Varying a helical minibinder against a WG repeat-containing protein

The surface that the binder covered on this WG repeat-containing protein ran from a leucine-bearing helix near the N-terminus, across strands displaying arginine, isoleucine and tryptophan, to a largely polar loop. All structures and outcomes described here were computed, not measured, so the predicted effects on binding may be mistaken.

Target sequence: MDEETLNLLPCALETRHGATYVVARYLPKLFGGERGPLVARILPGSGWSYIDRSGKVVVRHVAIMDNYASEFHYGLVRVNQDGKWGLADQEGRLVVPPSYDGILDYQPGVGWKVCTGCRSKTDGEHSWFEGGDWITLDRRGRKIR

Starting binder sequence: NNEVFLKNVDKLEKFVNKIIKKKRKKGSTKSIEEIIAEIEKQLAKLKKLKDKLEAAVKAGADPEKIAKLKKGAEGQFQKVQYLLSKLVEQ

Co-folded model of the target and the binder:
Amino acid sequence: MDEETLNLLPCALETRHGATYVVARYLPKLFGGERGPLVARILPGSGWSYIDRSGKVVVRHVAIMDNYASEFHYGLVRVNQDGKWGLADQEGRLVVPPSYDGILDYQPGVGWKVCTGCRSKTDGEHSWFEGGDWITLDRRGRKIR
Amino acid sequence: NNEVFLKNVDKLEKFVNKIIKKKRKKGSTKSIEEIIAEIEKQLAKLKKLKDKLEAAVKAGADPEKIAKLKKGAEGQFQKVQYLLSKLVEQ
């Protein structure tokens, strides 16, 4: 049995200069097949998070839909903290603070559709939103009029 | 690839069952049984995703559909591993 496949220990975290890092010994496992600058992992205390190649935890509370971490589009990724949805950039800044009840994945030619008063639903494989009032944000997270 | 991931889900299930049995032999607590219940729930979801992925691969489904199913299953796999690590810490 391949022990790497069944390694049960979560990535250990440490704080350096006010920022959170994955302890260095875990980094080869995180990036051993990832080509991008960031990798998504479930971490203690922050849920799904994006981590850079130095181990720095850059984006916390990455939103999950369809059982996987949301992906970046135009440098923004969906985040969800305590049921409120927002958009963070690749430096972890909240371009759209967690305030909406739902955000759909970016739709080319349309933008980010966001709702208030909607409820998220799931059948265990897929997730979707029902109800609510919907508006659209542009690729940079600004309201479209 | 997909075949390796599917085999690893089976290995994870066996390992989960081994750890649960070991913990119950040492004496179970309310918090241990709560974690076990969550692991079993999430493992069941993972197994369902595994079956759908396997079926999609066998059916020659659209590569994007297969990639999305696999990504979701890998996420669920990671969740089961995390919960199992919490059980081991008890």
């Amino acid at each position: 049995m391949d022990e790497e496949t069944l390694n049960l220990l979560p990535c250990a975290l440490e704080t350096r200069h006010g920022a959170t890092y994955v302890v260095a010994r875990y980094l080869p496992k995180l990036f051993g097949g990832e080509r991008g600058p960031l990798v998504a992992r479930i971490l203690p205390g922050s849920g799904w998070s994006y981590i850079d190649r130095s181990g720095k935890v850059v984006v916390r509370h990455v939103a999950i839909m369809d059982n996987y971490a949301s992906e970046f589009h135009y440098g923004l990724v969906r985040v969800n903290q305590d049921g409120k949805w927002g958009l963070a950039d690749q430096e972890g800044r909240l371009v759209v603070p967690p305030s909406y009840d739902g955000i759909l994945d970016y739709q080319p030619g349309v933008g980010w559709k966001v709702c208030t008063g909607c409820r998220s639903k799931t059948d265990g494989e897929h997730s979707w939103f029902e109800g609510g009032d919907w508006i659209t944000l542009d690729r940079r997270g600004r309201k479209i009029r | 690839n997909n075949e390796v991931f599917l085999k690893n889900v089976d290995k994870l299930e066996k390992f989960v069952n081994k750890i649960i049995k070991k913990k119950r032999k040492k004496g179970s607590t309310k918090s241990i049984e709560e974690i076990i219940a969550e692991i079993e729930k999430q493992l069941a979801k993972l197994k369902k995703l595994k079956d759908k992925l396997e079926a999609a691969v066998k059916a020659g489904a659209d590569p994007e559909k297969i990639a999305k199913l696999k990504k979701g299953a890998e996420g669920q796999f990671q969740k089961v591993q995390y919960l199992l690590s919490k059980l081991v810490e008890q």

The 90-residue binder met this surface mainly through helix 3, with further contacts from helices 1 and 2. Each variant was made from the running best, initially the starting design, and compared with it.

1. L12Y and Q78M were made together. Binder L12, in helix 1, had rested against target L6, while Q78, in helix 3, had lain against target R41 and W48 and hydrogen-bonded to the backbone of I42. The variant performed about the same in silico and was not kept. In a shifted pose, M78 touched target R41, W48 and Y68, Y12 grazed target L8, and binder L49 left target E125. The added packing may have offset the lost contacts.

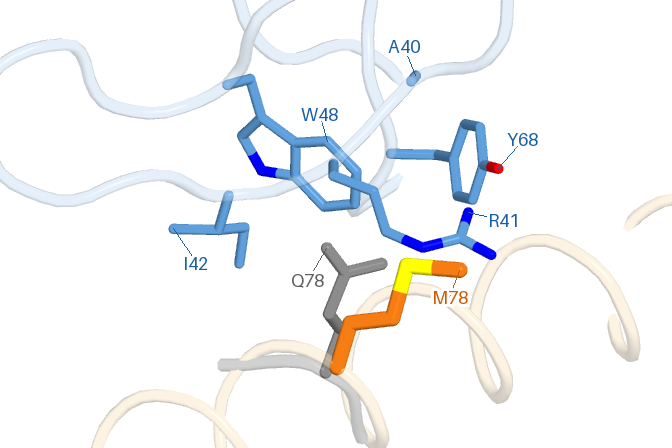
Q78M is shown near target R41, W48 and Y68, with the old side chain in gray, the new one in orange and target residues in blue. Dashes in these pictures mark polar contacts in a single prediction; the text counts only contacts that most of the models share.

2. G75A added a methyl group in helix 3, where the glycine had just brushed target W48 and N67. This was predicted to destabilize the complex severely, and the binder could not be placed reliably. The helix probably lay too close to the target here to accommodate a side chain.

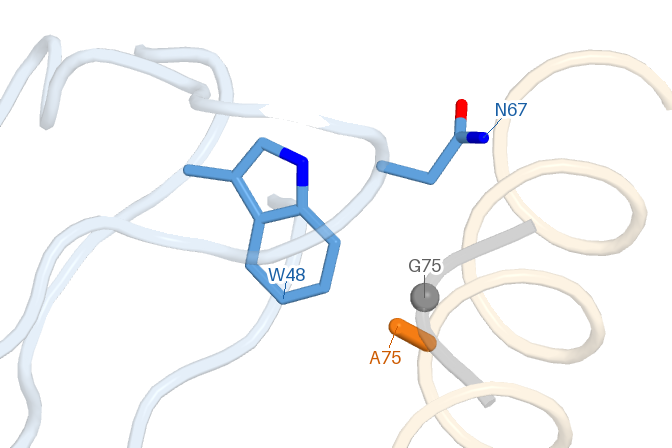
Binder change G75A is shown beside target W48 and N67.

3. Q78E was paired with Y82F in helix 3. Binder Q78 had contacted target R41, W48 and the I42 backbone, and Y82 had covered target P10, I42 and P44. A much weaker binder was expected. No dependable pose emerged, so the contacts could not explain the loss or assign it to either change.

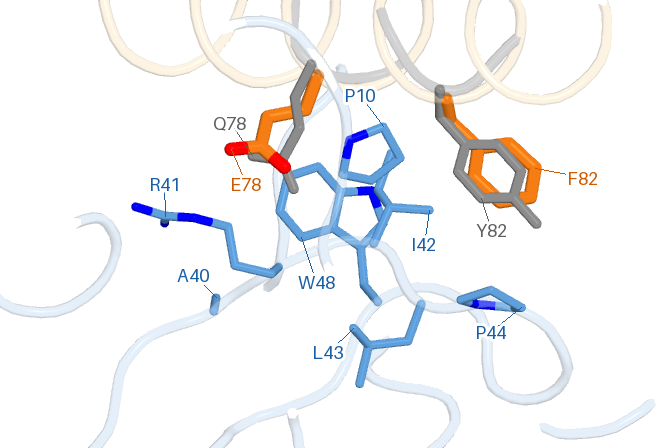
Q78E and Y82F appear with target P10, R41, I42, P44 and W48.

4. Q78Y alone replaced the glutamine that had touched target R41, W48 and the I42 backbone. It outperformed the starting design by a wide margin in silico and became the running best. Y78 hydrogen-bonded to target R41 and nestled against R41, W48 and Y68. As the pose shifted, binder Q76 and the G72 backbone gained hydrogen bonds to target N67, L12 reached target L8, and L49 and K52 lost their contacts with target E125. Methionine had also reached Y68 without a net gain, suggesting that tyrosine's flat ring and hydroxyl particularly suited this cluster of arginine and aromatics.

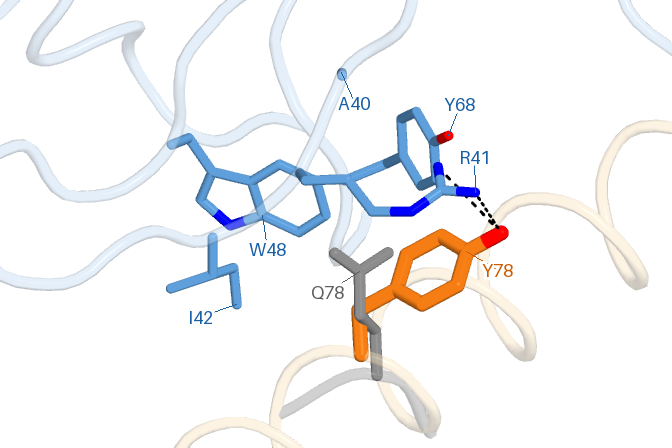
Q78Y is drawn among target R41, I42, W48 and Y68.

5. Y78R exchanged the tyrosine lying against target R41, W48 and Y68 for arginine. The change was predicted to destabilize the complex. R78 still touched target R41 and W48, but lost the hydrogen bond and the Y68 contact. Its positive charge close to R41 probably added to the cost.

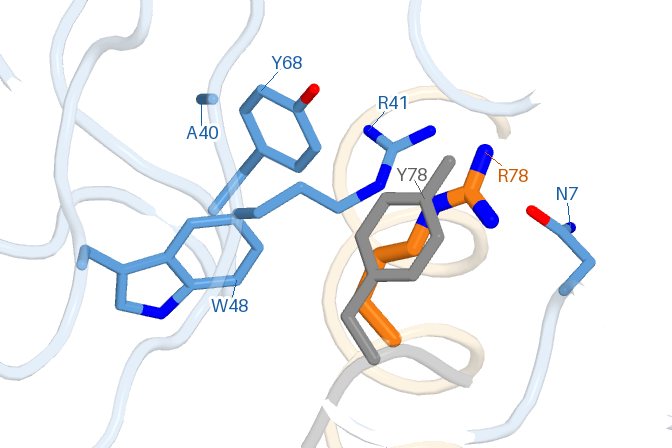
Y78R is shown with target R41, W48 and Y68.

6. F15L changed a helix 1 phenylalanine that had leaned on target L8 and L9. In silico, the variant greatly underperformed the running best. L15 met target T5 and L8, and binder K52 regained its salt bridge to target E125, but L12 left target L8 and the hydrogen bonds from G72 and Q76 to target N67 disappeared. The shorter, branched side chain may have altered how the whole binder sat.

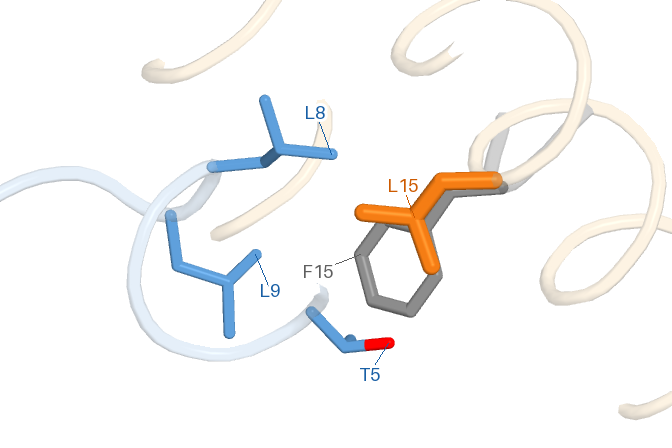
F15L appears beside target T5, L8 and L9.

7. G72S and G75T gave side chains to two helix 3 glycines. The G72 backbone had hydrogen-bonded to target N67, and G75 had skimmed target I42, W48, N67 and Y68. This variant was expected to be a far weaker binder, and its placement was uncertain. Crowding at position 75 would agree with G75A, although G72S may have contributed.

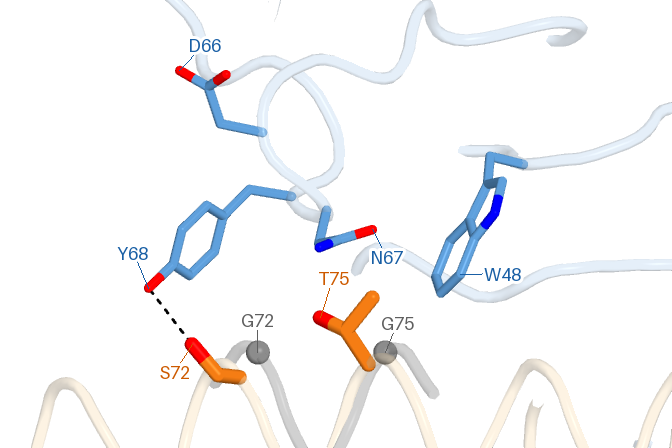
G75T and G72S are drawn with target W48, D66, N67 and Y68.

8. K71N, G75F and Y78E came together in helix 3. Binder K71 had touched target Y68 and formed a salt bridge with target E71, G75 had lightly met target I42, W48, N67 and Y68, and Y78 had engaged target R41, W48 and Y68. The combination was predicted to destabilize the complex greatly and gave no trustworthy pose. Removing the lysine's charge, adding bulk at 75 and losing the ring at 78 were all plausible causes.

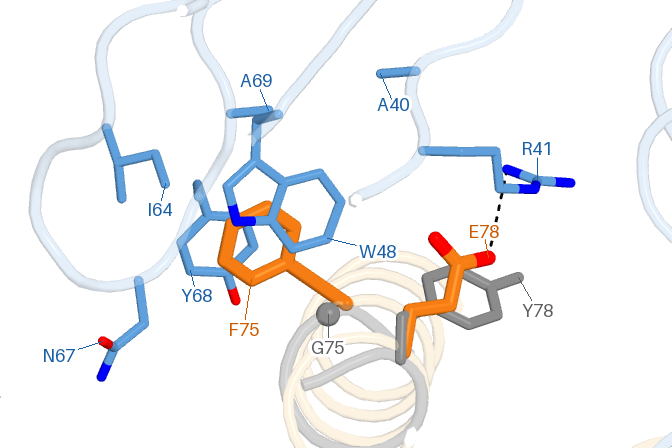
Y78E and G75F are shown among target R41, W48, N67 and Y68.

9. G72N and K79L replaced, in helix 3, the glycine whose backbone bonded to target N67 and a lysine resting on target I42. The pair was predicted to stabilize the complex, and both changes were carried forward. N72 kept the backbone hydrogen bond and L79 stayed against I42, so the contacts did not explain the gain. Leucine may have been a better neighbor for the nonpolar isoleucine, but neither change was tested alone.

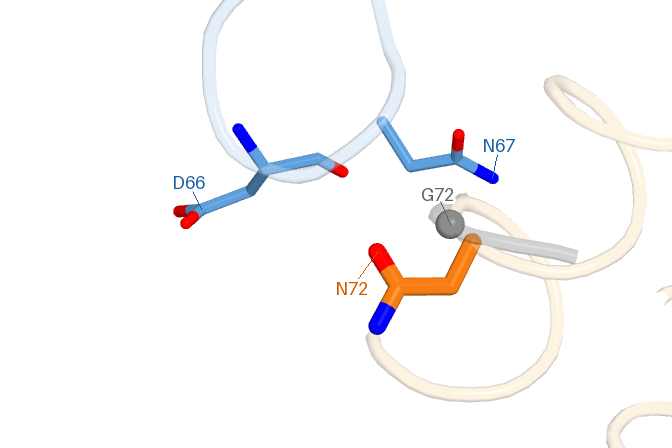
G72N is shown next to target D66 and N67.

10. D62S, Q76V and Y82L were combined. Binder D62, in a loop, had made no persistent target contact. In helix 3, Q76 had hydrogen-bonded to target N67 and Y82 had covered target I42, L43 and P44. Expected to be a stronger binder, this variant became the running best. V76 packed against N67, and L82 covered the same patch as the tyrosine. Binder K45 gained a hydrogen bond to target N67, N72 traded its own for contact with target D66, and L79 eased away from target I42. Aliphatic side chains may have fitted this face better, though the credit could not be divided.

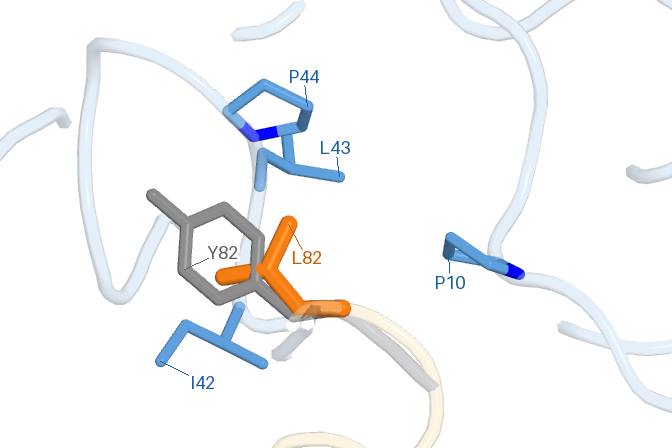
Y82L appears with target P10, I42, L43 and P44.

11. F15M and E74D altered the helix 1 ring lying on target T5 and L8 and a helix 3 glutamate that had grazed target Y68. Predicted stability was essentially unchanged, and the running best stood. M15 retained L8 and D74 still grazed Y68, while binder N72 and S85 lost their packing with target D66 and P10, respectively. Flexible methionine may have substituted for the ring more readily than leucine had, although the backgrounds differed.

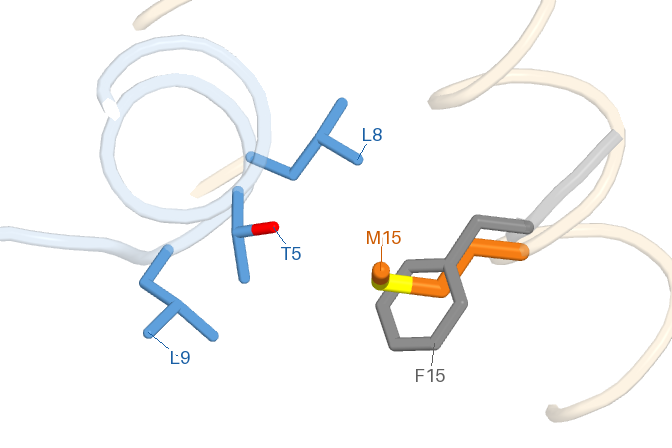
F15M is drawn beside target T5, L8 and L9.

12. K45L in helix 2 accompanied N72K and Q81L in helix 3. Binder K45 had hydrogen-bonded to target N67, N72 had touched target D66, and Q81 had lain against target L8 and P10 while bonding to the L8 backbone. The variant underperformed heavily in silico. K72 and L81 kept the same neighbors and L45 only brushed N67, but neither leucine could supply a side-chain hydrogen bond. Losing those bonds was a likely, though unisolated, cause.

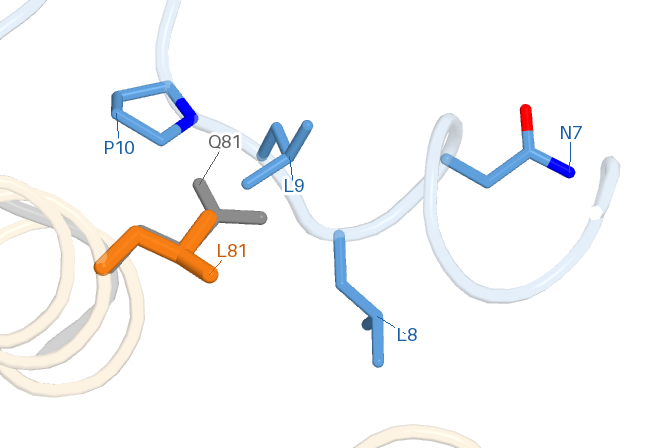
Q81L is shown with target N7, L8, L9 and P10.

13. Y78D and L84Y changed the tyrosine contacting target R41, W48 and Y68 and a helix 3 leucine that by then had no lasting target contact. A large destabilization of the complex was predicted. D78 formed a salt bridge with target R41 and touched W48, while Y84 remained unengaged. Binder K45 gained a hydrogen bond to the target G124 backbone, and K52 a salt bridge to target E125. These polar gains apparently could not replace the ring's broad packing.

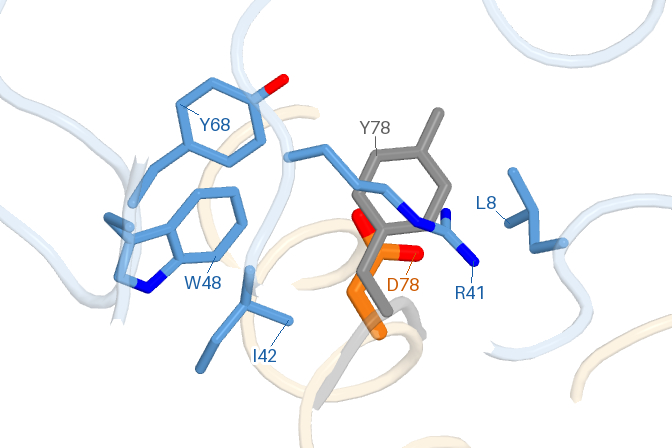
Y78D appears among target R41, I42, W48 and Y68.

14. K11M in helix 1 was made with K71I and L79T in helix 3. Binder K11 had brushed target L8, K71 had contacted target Y68 and paired with target E71, and L79 had grazed target I42. The result was expected to be a much weaker binder. It adopted a different pose, with M11 against target I42, G47, W48 and I64, I71 just reaching target L9 and P10, and T79 disengaged. Losing the salt bridge while adding a hydrophobic residue to helix 1 may have encouraged the rearrangement.

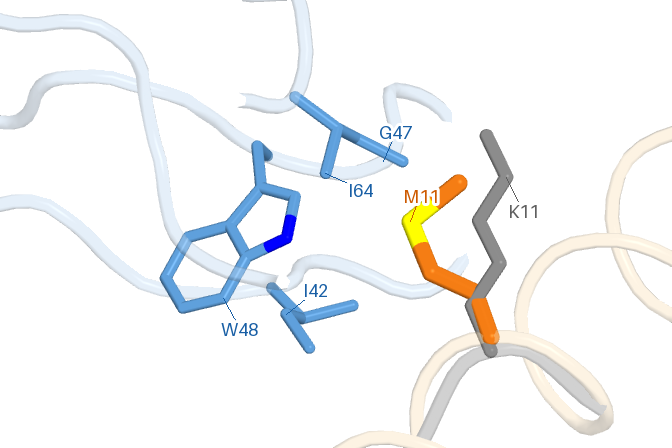
K11M is shown with target I42, G47, W48 and I64, the old binder laid onto the new pose.

15. L12W and F15Y in helix 1 were joined by L49M in helix 2. Binder L12 had skimmed target L8, F15 had rested on target T5 and L8, and L49 had lightly touched target N67. This variant underperformed the running best in silico. Neither W12 nor Y15 held a steady target contact, M49 still only brushed N67, and binder S85 lost its packing with target P10. The larger, more polar rings may have fitted poorly against the target helix.

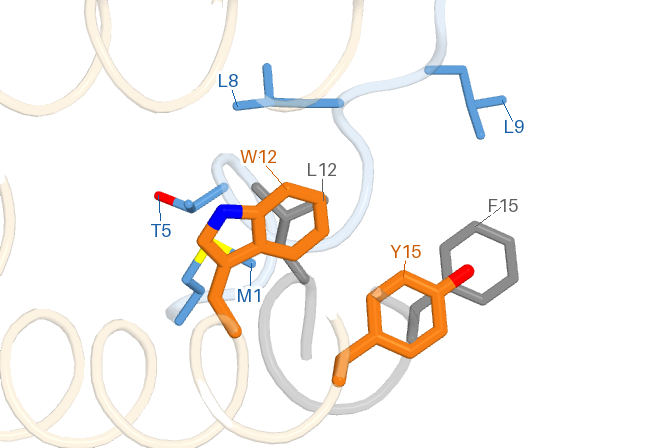
F15Y and L12W are drawn with target M1, T5, L8 and L9.

16. Y78N put a small amide in place of the ring that had met target R41, W48 and Y68. A weaker binder was expected, and the change was not kept. N78 touched R41 and W48, but was probably too short to preserve the hydrogen bond or reach Y68.

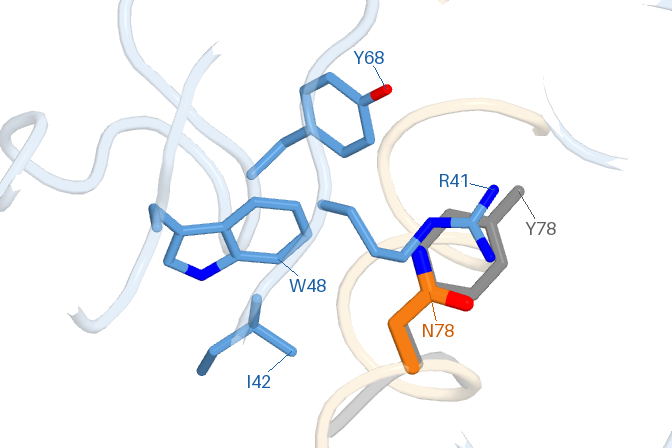
Y78N is shown near target R41, I42, W48 and Y68.

The best design overall was variant 10, which carried D62S, G72N, Q76V, Q78Y, K79L and Y82L. It far outperformed the starting design in silico, and its interface was predicted with confidence.

Final binder sequence: NNEVFLKNVDKLEKFVNKIIKKKRKKGSTKSIEEIIAEIEKQLAKLKKLKDKLEAAVKAGASPEKIAKLKKNAEGVFYLVQLLLSKLVEQ

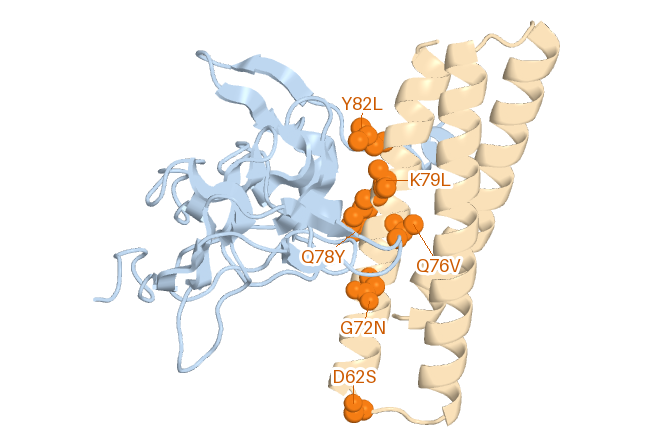
The whole final complex is shown with the target in pale blue, the binder in pale orange and the side chains that differ from the start as orange spheres.

Against this target, the predictions favored an interface carried by binder helix 3 and centered on a tyrosine at 78, packed against target R41, W48 and Y68 and hydrogen-bonded to R41. They also favored glycine at 75, since every variant with a side chain there lacked a reliable pose. In helix 1, phenylalanine at 15 suited target T5 and L8, and methionine appeared tolerable.

Support for the other positions came from combined changes or modelled contacts alone. The favored design placed nonpolar L82 on target I42, L43 and P44, compact V76 on target N67, N72 on target D66 and small S85 on target P10. It used K71 for a salt bridge to target E71, and K45 and Q81 as hydrogen-bond donors to target N67 and the L8 backbone. The predictions argued against combinations that stripped out those polar links, against charged or short side chains at 78, against leucine at 15, and against any added bulk at 75.